# Changing a minibinder against YtkD

The target is the bacterial putative 8-oxo-dGTP diphosphatase YtkD.

Target sequence: MEFRTYPFGEVGQYFSADIMAVYKGRWLFCMHRERETWEHPSGYIEVGETPMEAAKRELYEETGAIDFEIEPLCDYYIDGDLNGTHFRGGGQVYLAVVHKLGALPRGSEMRKVGLFDHLPEKLTYPILREYFPIAQEKWRSHTAG

Starting binder sequence: MNKYMQEIVDSNEKQIKELLAKSDDPEIKELYEKFMKKKEEGKMFKFMIPFALSIGKFKKKLQ

In silico complex, binder last:
């Protein structure tokens, strides 16, 4: 499967919204109830939602974040075949700075959240390594004088 | 569900149904039941790739 990043907005059409979230200076990840690996908050964009609206909704649904600032980070595009199913589509990535983190909402697909100084070693989506440096650079710009 | 997501879901569903037509394997029936449950719940985003991987596994088993 081929993966490439683009400046924010350049892909133009998106099936997913993806969030790199920071809480108390550390990266906020979640763990799916059916998995033992860490993933970033993400989900598909529903009919009638903007990508930003989807990102805000997914961040809450998958981490319990209540009070946050969110901003554009980058786009990505995936193109490739997997066992006869062609995966093709764009995602839009946001950086979120979370100020208040509540409990995971009832019915969440996630069983817990975690805080990390860097990427977790056991990632659900190893492709995250492709855009995590972009998130790190943007976060450093928030903390640099 | 947007058009790209729908195409992926439709492809996975078609291929699982083809496996069901070729085999009485209870694991393939279980795969279909799980697929239909995730589809009905609107939870396919986190499972599209795992379903495609499972399809590949059973295609090899039935060759």
């Amino acid at each position: 499967m081929e993966f490439r990043t683009y400046p924010f907005g350049e892909v133009g059409q998106y099936f997913s919204a993806d969030i790199m979230a920071v809480y108390k200076g550390r990266w906020l990840f979640c763990m799916h109830r059916e998995r033992e690996t860490w993933e970033h908050p993400s989900g598909y964009i529903e009919v009638g939602e903007t990508p930003m609206e989807a990102a805000k909704r997914e961040l809450y649904e998958e981490t319990g974040a209540i009070d946050f600032e969110i901003e554009p980070l980058c786009d990505y595009y995936i193109d490739g075949d997997l066992n006869g199913t062609h995966f093709r589509g764009g995602g839009q990535v946001y950086l979120a700075v979370v100020h208040k983190l509540g409990a995971l909402p009832r019915g969440s697909e996630m069983r817990k959240v975690g805080l990390f100084d860097h990427l977790p070693e056991k990632l659900t989506y190893p492709i995250l390594r492709e855009y995590f440096p972009i998130a790190q650079e943007k976060w450093r710009s928030h903390t640099a004088g | 569900m947007n058009k790209y997501m729908q195409e992926i879901v439709d492809s996975n569903e078609k291929q699982i149904k083809e496996l069901l037509a070729k085999s009485d394997d209870p694991e393939i029936k279980e795969l279909y039941e799980k697929f239909m449950k995730k589809k009905e719940e609107g939870k396919m985003f986190k499972f599209m790739i795992p379903f495609a991987l499972s399809i590949g596994k059973f295609k090899k088993k039935l060759q």

All structures and outcomes here are computed predictions, not laboratory measurements.

## 1. What does L to N at position 53 do?

The variant ranks about level with the starting design, which remains the current lead. In the binder's third helix, L53 rests against target L82, while the polar N53 only grazes L82 and N83. That hydrophobic contact seems dispensable.

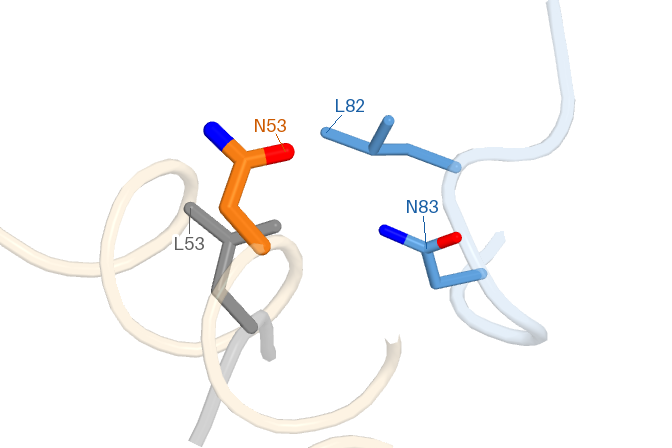
L to N at position 53 beside target L82 and N83, with the old side chain gray, the new one orange and target residues blue. In every panel, a dashed line is a polar contact in that particular model; some don't hold up in repeat predictions, and the text doesn't count them.

## 2. What about Y to E at position 4 with M to F at position 5?

The predicted effect is negative, so the pair is dropped. In the first helix, binder Y4 hydrogen-bonds to target Q13, which E4 hardly reaches. Position 5 meets target Y44 either way. Losing the tyrosine may be the cost, but this variant cannot separate the changes.

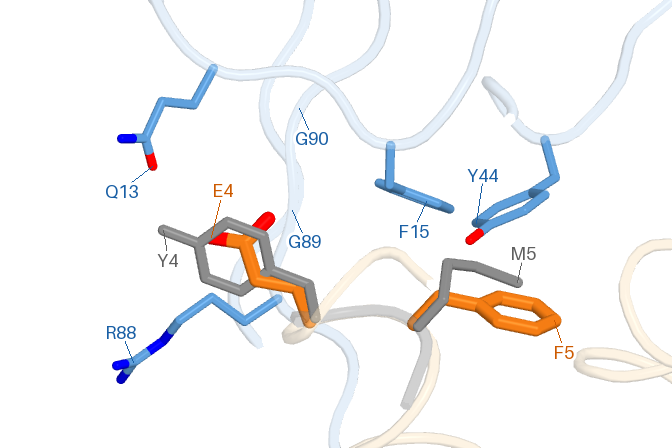
Y to E at position 4 and M to F at position 5, near target Q13, Y44 and R88.

## 3. How do F to Y at position 45 and F to M at position 47 fare?

They rank far worse and are discarded. In the current lead's third helix, F45 nestles among target F15, S16, S42, G43 and Y44, and binder F47 lies against target H32 and E34. The variant cannot be placed reliably. Either the added hydroxyl or the lost ring could be responsible.

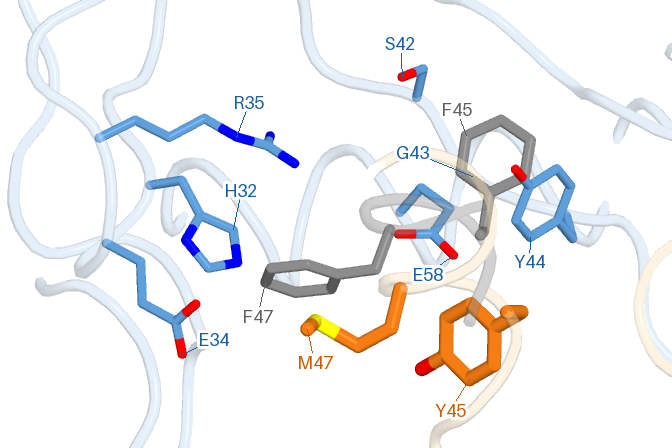
F to Y at position 45 and F to M at position 47, near target H32, E34, S42 and Y44.

## 4. What if E to D at position 40 accompanies L to N at position 53?

Predicted binding is essentially unchanged, and the current lead stays. Neither acid at position 40, in the second helix, makes lasting contact with the target. Binder N53 again only brushes target L82 and N83.

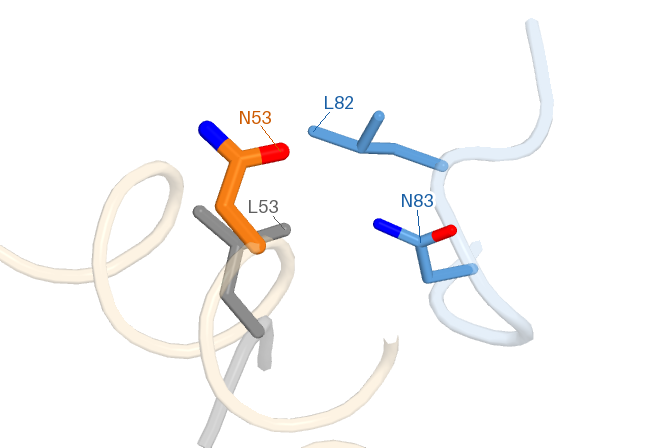
L to N at position 53, with target L82 and N83.

## 5. What comes of I to A at position 8 with I to W at position 49?

The predicted effect is neutral, and the pair is not adopted. In the third helix, binder I49 touches target F87, while the larger W49 also reaches M1, L82 and Y125. In the first helix, binder A8 keeps target F87 but loses T85. A gain and a loss may be cancelling.

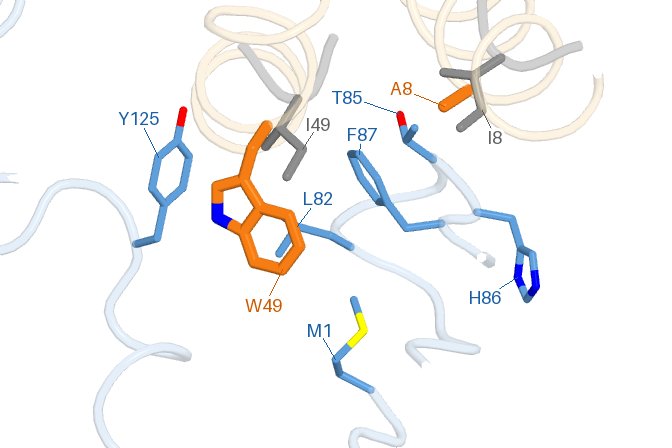
I to A at position 8 and I to W at position 49, among target M1, L82, T85, F87 and Y125.

## 6. What happens with K to E at position 38?

This change is expected to reduce affinity sharply and is rejected. Binder K38, in the second helix, forms a salt bridge with target E34. The variant has no dependable pose, plausibly because reversing the charge turns attraction into repulsion.

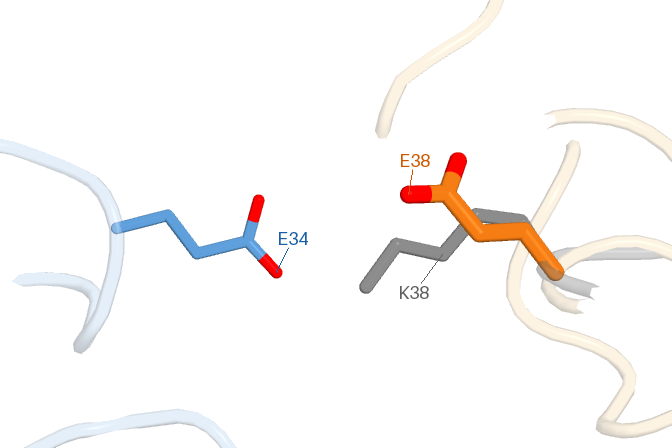
K to E at position 38 near target E34, overlaid on the earlier design's pose.

## 7. How does V to I at position 9 combine with L to N at position 53?

The ranking hardly moves, so neither is kept. Position 9, in the first helix, has no stable target contact with either side chain. Binder N53 once more loosens the contact with target L82 at no evident cost.

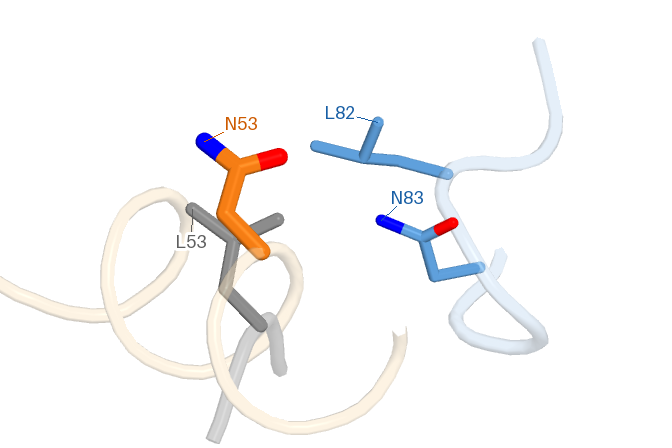
L to N at position 53, next to target L82 and N83.

## 8. What does M to F at position 5 do alone?

It is predicted to boost binding greatly, and this variant becomes the current lead. Binder F5 lies against target Y44, as M5 did, while binder Y4 trades its hydrogen bond to target Q13 for packing against R88. These contacts do not explain so large a gain, though a rigid aromatic ring may suit Y44 better than flexible methionine. The setback in variant 2 now points to the glutamate at position 4.

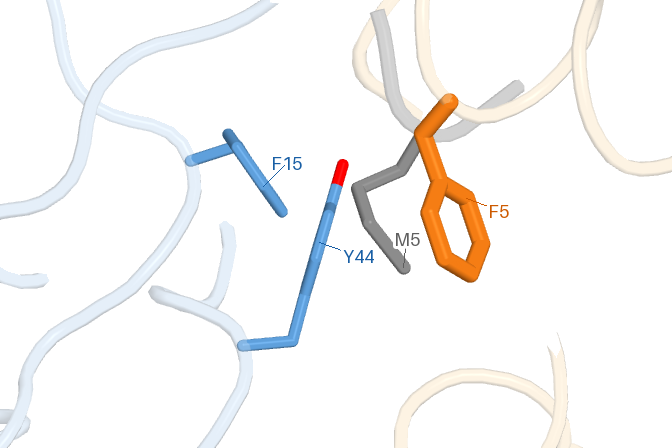
M to F at position 5, beside target F15 and Y44.

## 9. What follows from Y to E at position 4 with K to H at position 46?

The variant ranks far worse and is set aside. Binder K46, in the third helix, forms salt bridges with target E39 and E62. The shorter, mostly neutral histidine makes only hydrogen bonds to them and loses the bond to target S42's side chain. Binder position 4 also stops packing against target R88, and binder E7 loses its salt bridge there. Both changes may contribute.

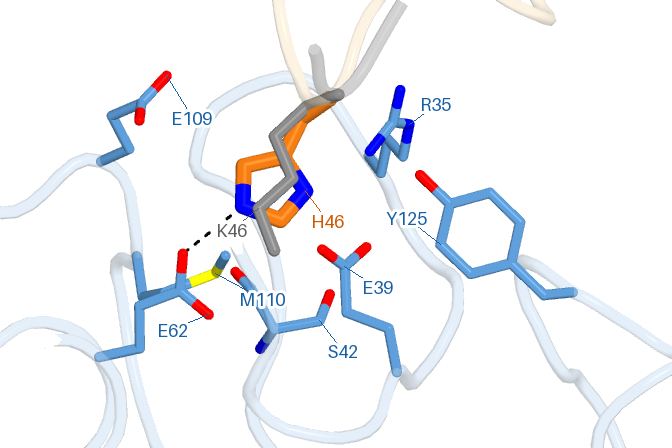
K to H at position 46, among target R35, E39, S42 and E62.

## 10. What about K to R at position 43 with I to W at position 49?

The predicted effect is positive, and both join F5 in the current lead. In the third helix, binder K43 merely touches target E109, whereas R43 forms a salt bridge with it. Binder W49 spreads beyond target F87 to M1, L82 and Y125, a largely hydrophobic patch suited to a broad ring. Either change could supply the gain.

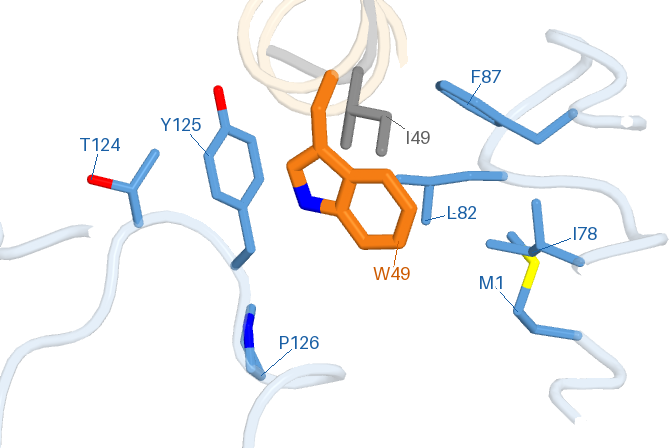
I to W at position 49, among target M1, L82, F87 and Y125.

## 11. How do R to D at position 43 and F to W at position 45 fare?

Together they are predicted to diminish binding severely, and neither is retained. No trustworthy pose emerges. Binder D43 puts a negative charge where arginine paired with target E109, and binder W45 may be too bulky for the site around target S42, G43 and Y44.

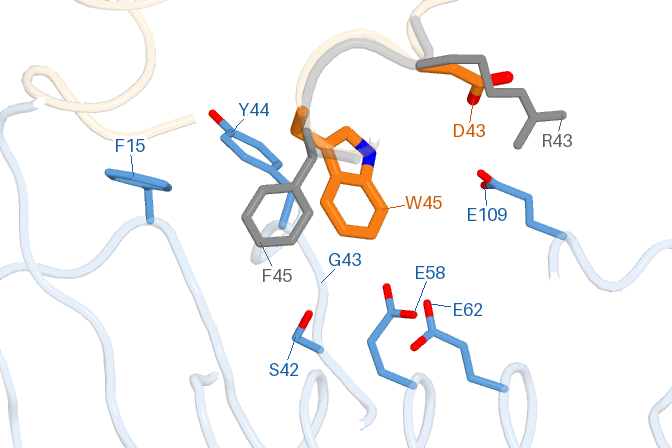
R to D at position 43 and F to W at position 45 near target Y44 and E109, overlaid on the earlier design's pose.

## 12. What if F to M at position 45 accompanies A to V at position 52?

The predicted effect is strongly negative, leaving the current lead in place. The variant's placement is uncertain. Methionine lacks the flat ring that binder F45 sets against target F15 and Y44. Valine may crowd the spot where A52, in the binder's third helix, meets target L82, T85 and F87.

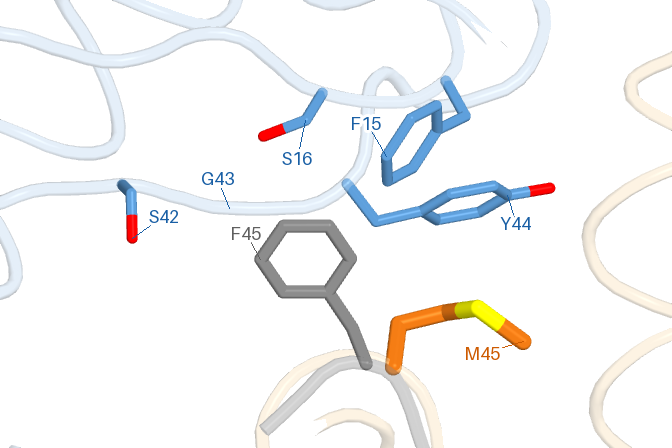
F to M at position 45, with target F15, S16, S42, G43 and Y44.

## 13. What does G to L at position 56 do?

It ranks far worse and is dropped. Binder G56, in the third helix, only skims target N83, and the leucine variant has no reliable pose. So faint a contact explains little, but there may be no room for a large side chain.

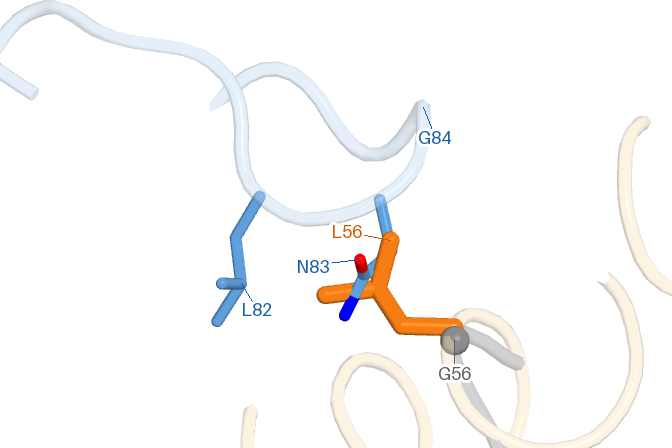
G to L at position 56 near target L82, N83 and G84, overlaid on the earlier design's pose.

## 14. What happens with F to L at position 5?

The change is expected to reduce affinity, so F5 stays. Binder F5 now touches both target F15 and Y44, while L5 keeps only Y44. Binder I8 also loses target F15. With both leucine and methionine trailing phenylalanine, this aromatic patch seems to prefer a ring.

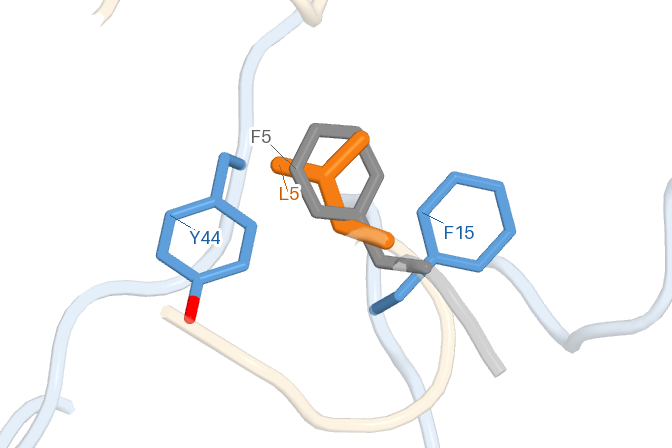
F to L at position 5, beside target F15 and Y44.

## 15. What comes of W to I at position 49?

This reversal ranks far worse, and W49 is retained. Binder I49 holds on to target F87 but loses M1, L82 and Y125, and regained hydrogen bonds to target T85 do not compensate. This isolates the tryptophan's value in the current lead and suggests that A8 may have masked it in variant 5.

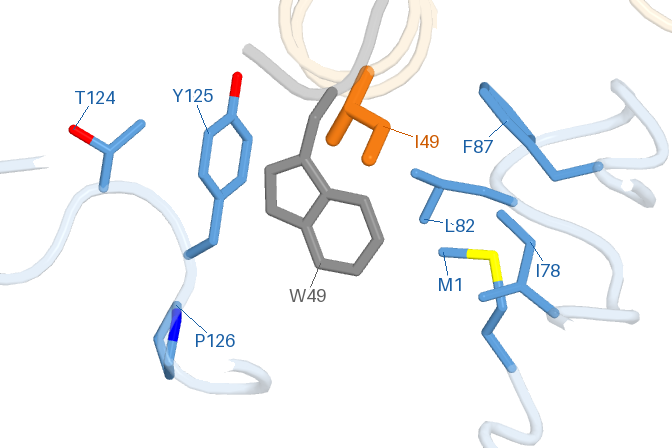
W to I at position 49, among target M1, L82, F87 and Y125.

## 16. How does E to L at position 7 fare?

It is predicted to diminish binding greatly and is not kept. Binder E7, in the first helix, forms a salt bridge with target R88, whereas L7 finds no steady partner. Binder W49 also loses target Y125. The missing charge pair is the likeliest cause.

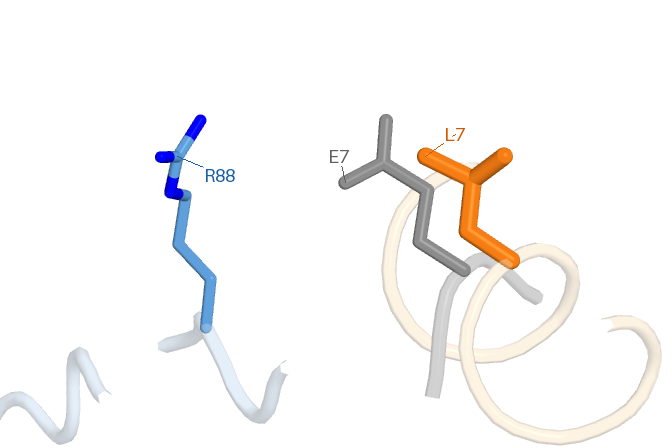
E to L at position 7, with target R88.

## What does this target want from a binder?

The best design is variant 10, which ranks far better than the start and has a confidently predicted interface. It carries M to F at position 5, K to R at position 43 and I to W at position 49.

Final binder sequence: MNKYFQEIVDSNEKQIKELLAKSDDPEIKELYEKFMKKKEEGRMFKFMWPFALSIGKFKKKLQ

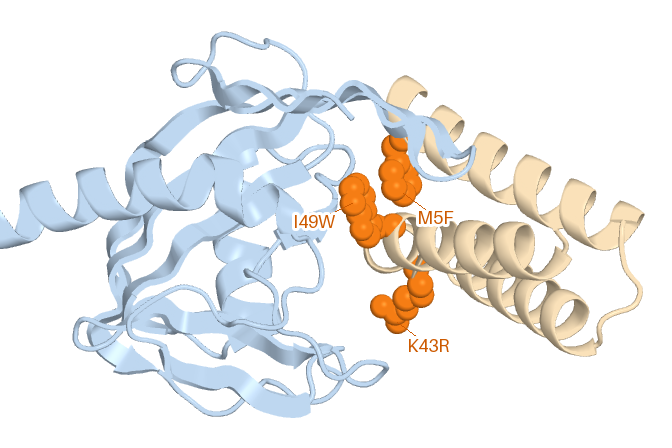
The final complex, with the target pale blue, the binder pale orange and side chains that differ from the start as orange spheres.

The predictions favor aromatic rings on hydrophobic patches: binder F5 against target F15 and Y44, and binder W49 against target M1, L82, F87 and Y125. They also favor keeping binder F45, although its replacements were only tried alongside other changes.

They favor complementary charges too, most clearly binder E7 opposite target R88 and binder K38 opposite target E34. Binder K46 by target E39 and E62, and binder R43 by target E109, fit that pattern, but neither was tested alone.

Binder positions 9, 40 and 53 tolerate the changes tried. The predictions argue against removing or reversing the paired charges, placing smaller nonaromatic side chains at 5 or 49, introducing glutamate at 4, or adding bulk at 56.